The binder covered a surface of the endoribonuclease YbeY, from Actinomycetota, made up of exposed strands, neighbouring helices and loops rich in proline and acidic residues.

Target sequence: MNVFLADEQSSPVDVSEIIPLAEHVMRMEQLPEESEVAIVLIDNAEMARYNELYMGKEGPTDVLSFPIEDGRPGEPPQRDPEGPPVNLGDIFIAPDVVRANAERSGTDFQGELALMVVHGMLHLLGWDHQGDADAERMEARERDLLAVVGRTRP

Starting design, a 63-residue minibinder: GDFKIILDPERKEIEVSVRGEQIKIRSPLISEEQMEKLAEKIRKFLEKYDDLKELPRFLFKSP

Computed backbone of the complex, before any changes:
């Protein structure tokens, strides 16, 4: 499993759990061993630029996902033996948005950050939460994945 | 429709232009093969909808 982590913003963030958590998600979702994902921490201005341009919403959001592979829950992408490793795509996280949300909710910032990683990765794998049943399944999966790092779902 | 898709494998970027408006999409791990496949998806979308403003919603997921 190959996790690319880049911190492109200036606020202090303890990133020590991000790579192990992402690797765990990829193993639990049964991806090929050399599968790849990019996780990029960006500032609020860059996130607002993406969120406004791409989603038509003002201001930054906490997480955006850019899928490269076309997966579905329980149907992970298969590697073409002649091609490159499976690339799930990119997860952009704005830690200052996550921090503000945690303060507003009275929750732990590092727990909210871990949820953004898991949530973003499940979106790259084709999970969604548009219907109530889908939301319950995705939230249950998020709880299971977070438990490996000793966390509950915030 | 008049659109242009430019691939930059060294920068890991795809530039899409429609009628003088443009977006750039950077994906840190994208291979040249994956970039070509993504460009084909974008081309098919633009041939059908001819609308740069809706393209990112086709490509990105939000919470």
């Amino acid at each position: 499993m190959n996790v690319f982590l880049a911190d492109e913003q200036s606020s202090p963030v303890d990133v020590s759990e991000i790579i192990p958590l992402a690797e765990h998600v990829m193993r639990m979702e049964q991806l090929p061993e050399e599968s790849e994902v990019a996780i990029v921490l960006i500032d609020n201005a860059e996130m607002a630029r993406y969120n406004e341009l791409y989603m038509g919403k003002e201001g930054p959001t906490d997480v955006l996902s850019f899928p490269i592979e076309d997966g579905r829950p329980g149907e992970p992408p298969q590697r073409d033996p002649e091609g490159p490793p499976v690339n799930l795509g990119d997860i952009f996280i704005a830690p200052d948005v996550v921090r503000a949300n945690a303060e507003r909710s009275g929750t732990d910032f590092q727990g909210e950050l871990a949820l953004m990683v898991v949530h973003g990765m499940l979106h790259l794998l084709g999970w969604d939460h548009q219907g109530d049943a889908d939301a319950e399944r995705m939230e249950a999966r998020e709880r299971d994945l977070l438990a490996v790092v000793g966390r509950t779902r915030p | 429709g008049d659109f242009k898709i430019i691939l930059d494998p060294e920068r890991k970027e795809i530039e899409v232009s429609v009628r003088g408006e443009q977006i750039k999409i950077r994906s840190p791990l994208i291979s040249e093969e994956q970039m070509e496949k993504l460009a084909e998806k974008i081309r098919k979308f633009l041939e059908k909808y001819d609308d740069l403003k809706e393209l990112p919603r086709f490509l990105f997921k939000s919470p």

All structures and binding effects described here were computed rather than measured, and may be mistaken.

At the start, binder I25, L38, L59 and F60 gathered around target F66, while binder P28 and L29 lay against target F4 and A38. Near the binder's C-terminus, K61 paired its backbone with that of target S65.

## Step 1: Q34L

Binder Q34, in the first helix, rested on target P84 and hydrogen-bonded to N87. Leucine there was predicted to destabilize the complex, and the starting design stayed. The variant could not be placed reliably, but losing the amide's hydrogen bond was a plausible cause.

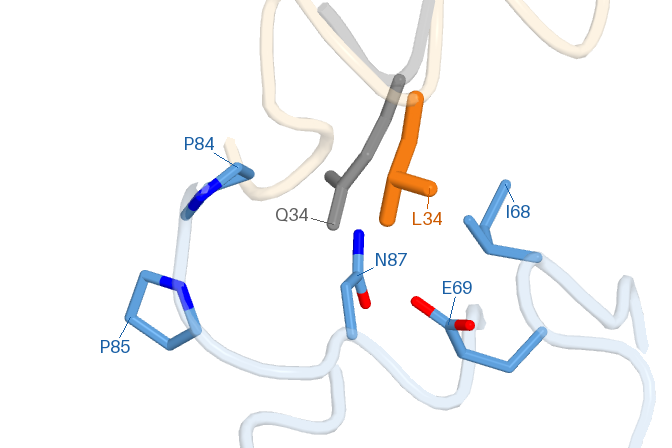
Q34L laid onto the earlier pose near target P84 and N87, with the old side chain gray, the new one orange and target residues blue. Only one of the repeated predictions is pictured each time, with dashes for its possible hydrogen bonds; the text goes by what most predictions agree on, which may be fewer bonds.

## Step 2: L29I

Binder loop residue L29 lay against target F4, E36, V37 and A38. Changing it to isoleucine left predicted affinity about the same, so leucine remained. Isoleucine kept those contacts and reached N87, suggesting that either aliphatic shape fitted.

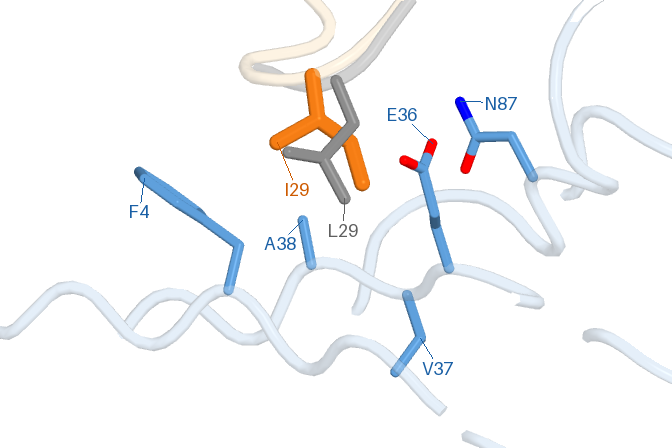
L29I beside target F4, E36, V37, A38 and N87.

## Step 3: R57Y and P63T

Binder R57, in the second helix, grazed target Y54 and M55, and the terminal P63 sat on target V63. The paired changes were computed to be roughly neutral and were dropped. Tyrosine leaned on M55 and threonine added a hydrogen bond to target D62, without evident net benefit.

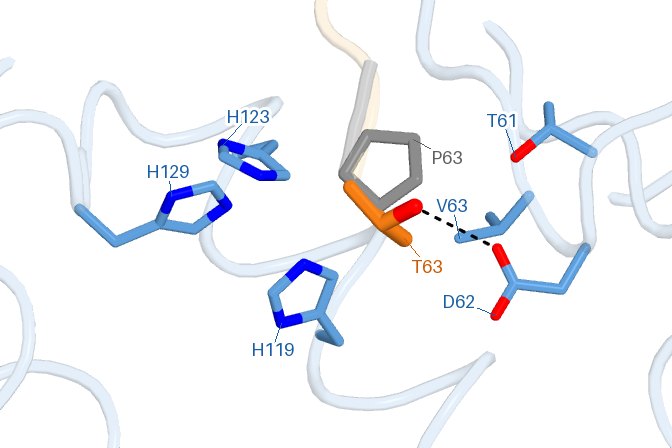
P63T near target T61, D62, V63 and H129.

## Step 4: E33Y

Binder E33, in the first helix, lay close to the like charge of target D80. With tyrosine, the modelled interaction became much stronger, and this variant became the running best. Y33 hydrogen-bonded to D80 and lay against G83 and P84. Replacing repulsion with a hydrogen bond and ring packing probably outweighed the loss of binder R26's salt bridge to target E8.

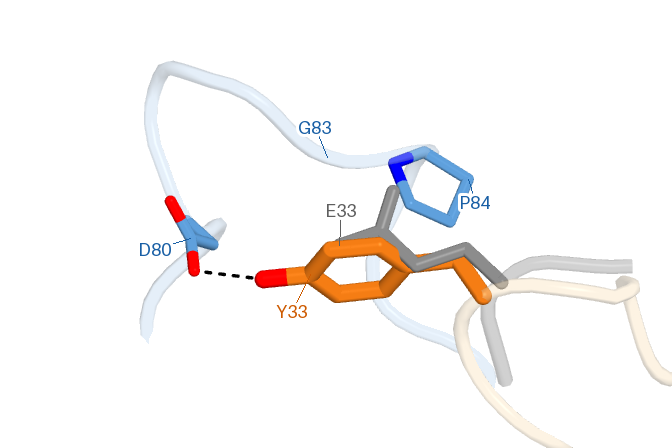
E33Y with target D80, G83 and P84.

## Step 5: K24R

Binder K24, in the third strand, hydrogen-bonded through its backbone to target Y54. The arginine variant was a poorer predicted binder and was discarded. That bond persisted, so the contacts did not explain the decline.

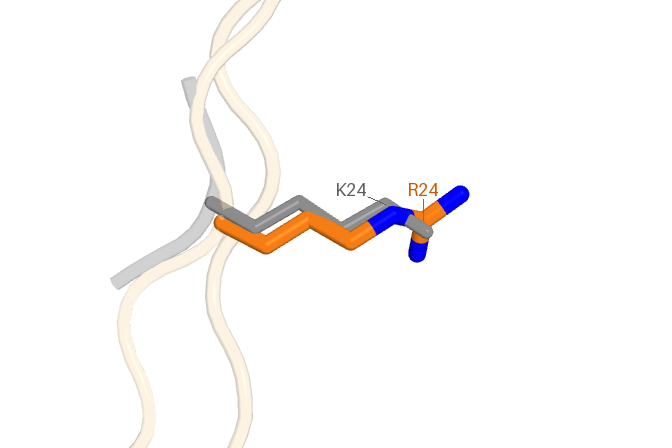
K24R, with no target residue close enough to draw.

## Step 6: P63S

Binder P63 still rested on target V63. Serine in its place was expected to enhance affinity and was carried forward. It hydrogen-bonded to target D62 and, through its backbone, to H129. A small polar residue seemed to suit this site. Threonine had also reached D62 without a gain, though it was bulkier and came with another change.

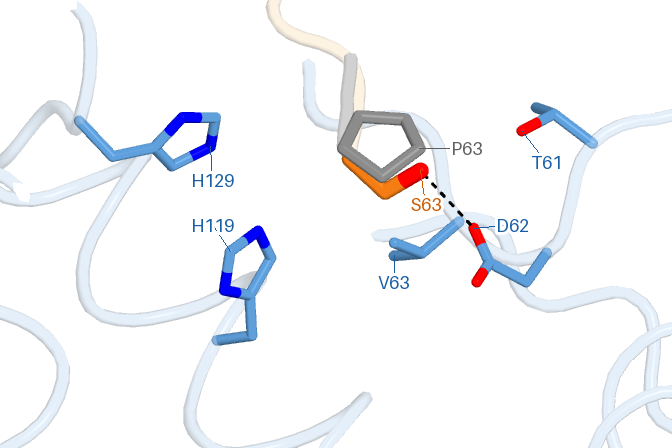
P63S among target T61, D62, V63, H119 and H129.

## Step 7: Y33F

Binder Y33 hydrogen-bonded to target D80 and packed against D80, G83 and P84. Phenylalanine was computed to be unfavorable, so tyrosine stayed. The ring kept its packing but lost the hydrogen bond, implicating the hydroxyl.

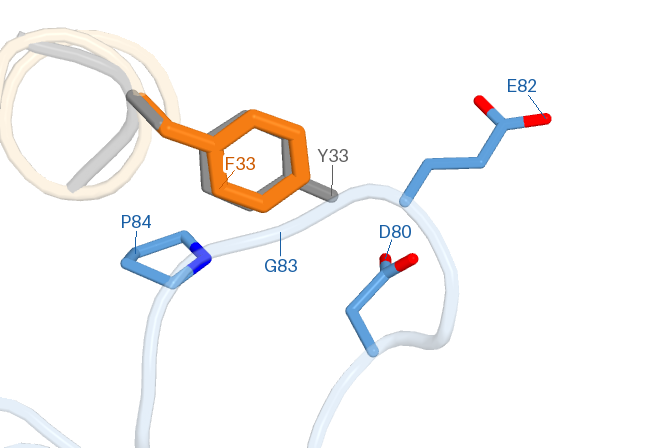
Y33F beside target D80, E82, G83 and P84.

## Step 8: R57K and S62G

Binder R57 now touched target M55 and hydrogen-bonded to its backbone, while the backbone of binder S62 bonded to target H123. Together, the changes were predicted to stabilize the complex, and both entered the running best. Lysine kept the M55 packing and glycine the H123 bond, while binder S63 gained hydrogen bonds to target T61 and the V63 backbone. Glycine's flexibility may have let the tail settle, but neither change was tested alone.

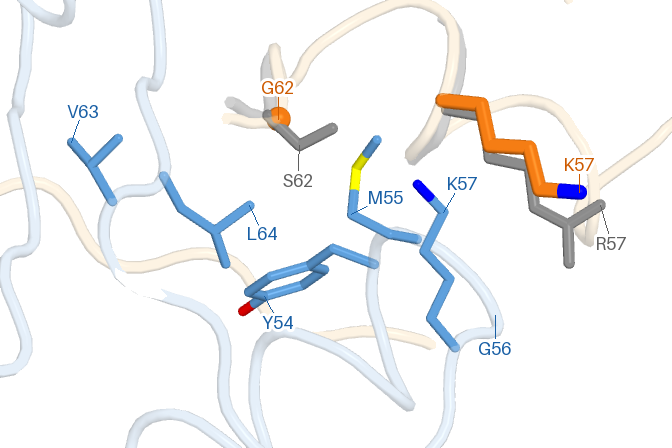
S62G and R57K near target Y54, M55, V63 and L64.

## Step 9: S17E

Binder S17, in the second strand, had no lasting contact with the target. Glutamate left the modelled interaction essentially unchanged and was not kept. It too stayed out of contact, which probably explained the indifference.

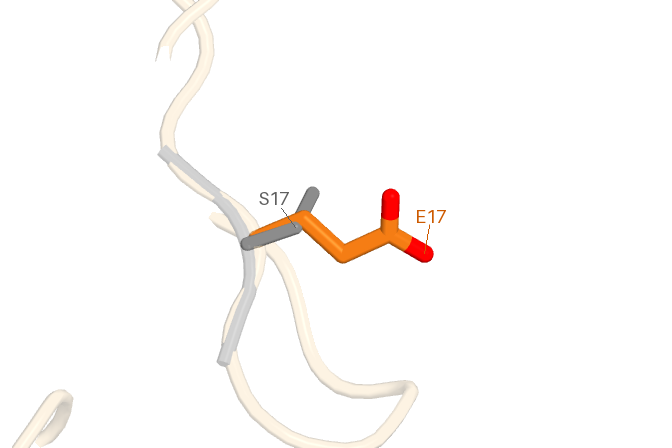
S17E, with no target residue near enough to show.

## Step 10: L29Y and Y33E

Binder L29 covered target F4, V37 and A38, and Y33 engaged D80, G83 and P84. The double variant was a far poorer predicted binder and was set aside. No dependable pose emerged. Glutamate presumably restored the repulsion with D80, and tyrosine may have crowded position 29, though their shares could not be separated.

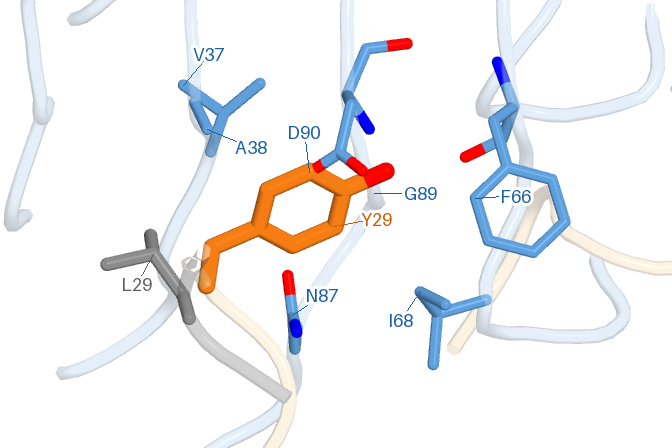
L29Y laid onto the earlier pose near target V37, A38, F66 and N87.

## Step 11: G62L and S63Q

Binder G62 bonded through its backbone to target H123, and S63 hydrogen-bonded to target T61, D62, V63, H119 and H129. The pair of changes was expected to reduce affinity greatly and was rejected. Leucine touched target M55, K57 and L64, and glutamine touched H119, but the hydrogen bonds of both positions vanished. The larger side chains probably displaced the tail.

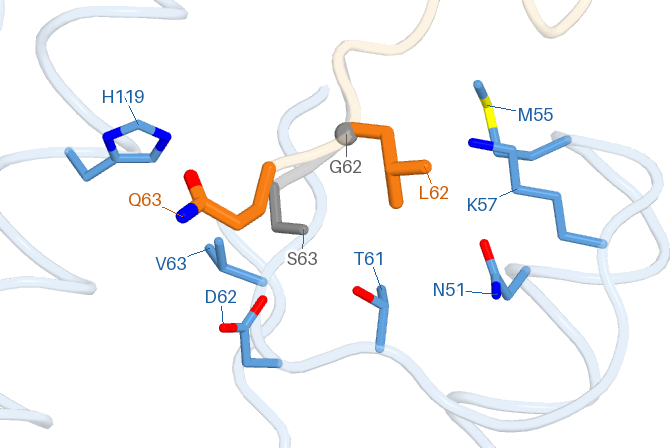
S63Q and G62L among target M55, K57, T61, D62 and H119.

## Step 12: Y33F

Binder Y33, still bonded to target D80 and lying on G83 and P84, was changed to phenylalanine in the updated design. This time the modelled interaction became much weaker, and tyrosine again stayed. F33 touched only P84, and binder K57 lost contact with target M55. The hydroxyl may also have helped hold the ring in place.

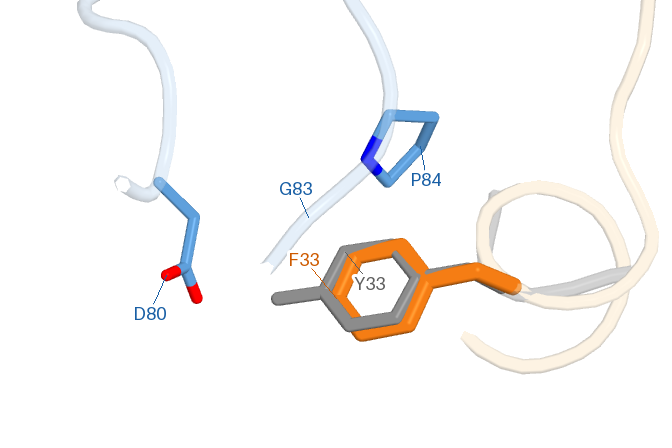
Y33F near target D80, G83 and P84.

## Step 13: F60M and S63I

Binder F60 lay against target Y54 and F66, while S63 held its network of hydrogen bonds. The combination was computed to be strongly unfavorable and was dropped. Methionine kept both aromatic partners and added target L64 and S65, whereas isoleucine only brushed serine's former partners. Binder K37 also lost a salt bridge to target D80. The missing tail bonds were a likely cause, although methionine might have contributed.

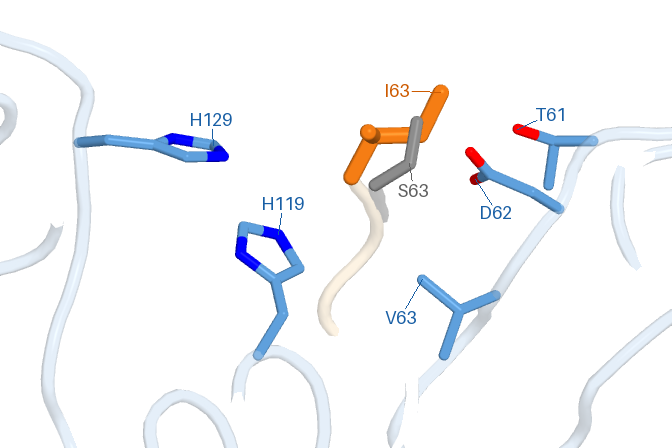
S63I beside target T61, D62, V63, H119 and H129.

## Step 14: E15F and P56L

Binder E15, in the second strand, made no persistent target contact, and P56, in the second helix, touched target Y54. The double variant was a better predicted binder and became the running best. F15 stayed away from the target, L56 lay on Y54, and binder I23 gained packing against target L53 and Y54. Binder K24 lost its bond to Y54, and K37 its salt bridge to D80. Better hydrophobic cover of Y54 may have compensated, but neither change was isolated.

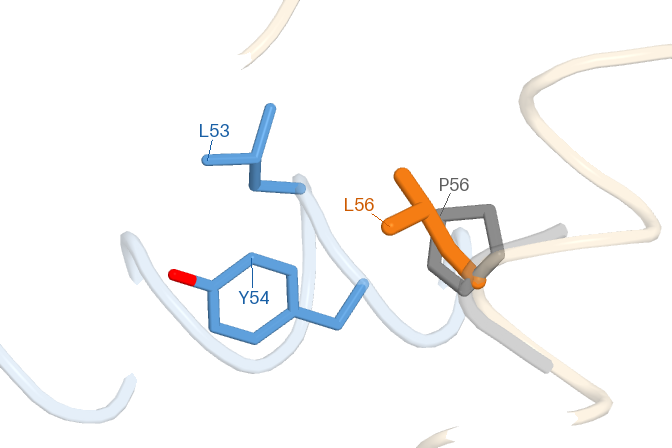
P56L next to target L53 and Y54.

## Step 15: I23L and K61E

Binder I23, in the third strand, touched target L53 and Y54. Binder K61 paired with the target S65 backbone and lay along P67 and H123. These changes were predicted to destabilize the complex severely and were not kept. The backbone pairing survived, but leucine lost L53 and glutamate lost P67. A negative charge may have suited this acidic target poorly, though the blame could not be divided.

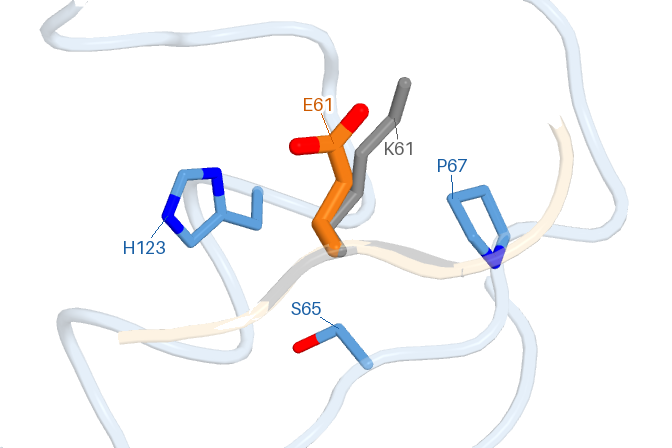
K61E with target S65, P67 and H123.

## Step 16: L29N

Binder L29 still covered target F4, V37 and A38. Asparagine was expected to reduce affinity, so leucine remained. N29 touched only F4, and binder S31 lost target P84, although binder I30 gained target I68. A polar amide probably covered this greasy patch less well than leucine or isoleucine.

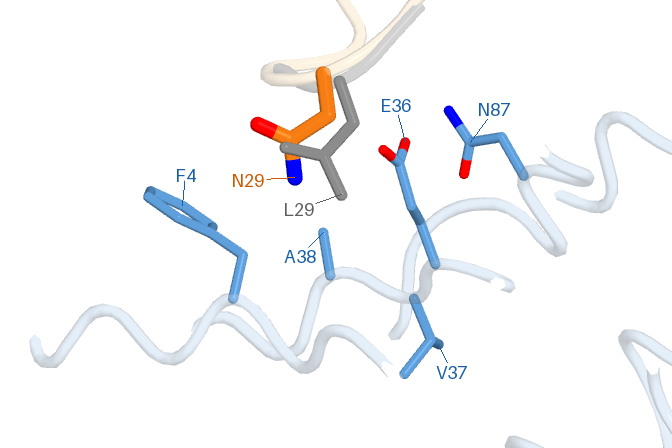
N29 from the L29N change, near target F4, V37 and A38.

## Step 17: I23V

Binder I23 rested on target L53 and Y54. Valine made little difference to predicted affinity and was not adopted. It retained only L53, suggesting that the Y54 contact from this position was dispensable.

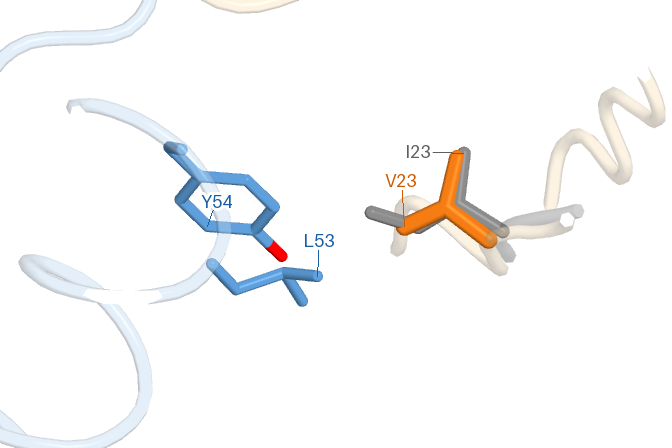
I23V beside target L53 and Y54.

## What the predictions favored

The best design came from step 14. It carried E15F, E33Y, P56L, R57K, S62G and P63S, and was a far better predicted binder than the start, with a confidently modelled interface.

Final design: GDFKIILDPERKEIFVSVRGEQIKIRSPLISEYQMEKLAEKIRKFLEKYDDLKELLKFLFKGS

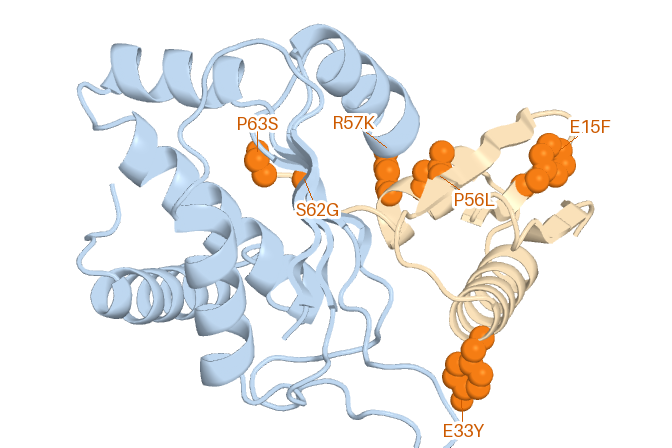
The final complex, with the target pale blue, the binder pale orange and the side chains that differ from the start as orange spheres.

The predictions favored a hydrophobic centre with polar anchors around it. Binder I25, L38, L59 and F60 surrounded target F66, although none was varied alone. Binder I23, L56 and F60 covered the target's L53 and Y54 patch, with valine tolerated at 23. Binder position 29 suited leucine or isoleucine over target F4, V37 and A38.

At the target loop around D80 and P84, the predictions preferred tyrosine at binder position 33, supplying both ring and hydroxyl, and glutamine at 34 to bond with target N87. The binder's tail fared best with K61, G62 and S63, which left its backbone free to bond with target V63, S65 and the nearby histidines.

The predictions disfavored an acid or phenylalanine at binder position 33, leucine at 34, asparagine at 29 and arginine at 24. On the less certain evidence of paired changes, they also argued against glutamate at 61 and bulky side chains at 62 and 63.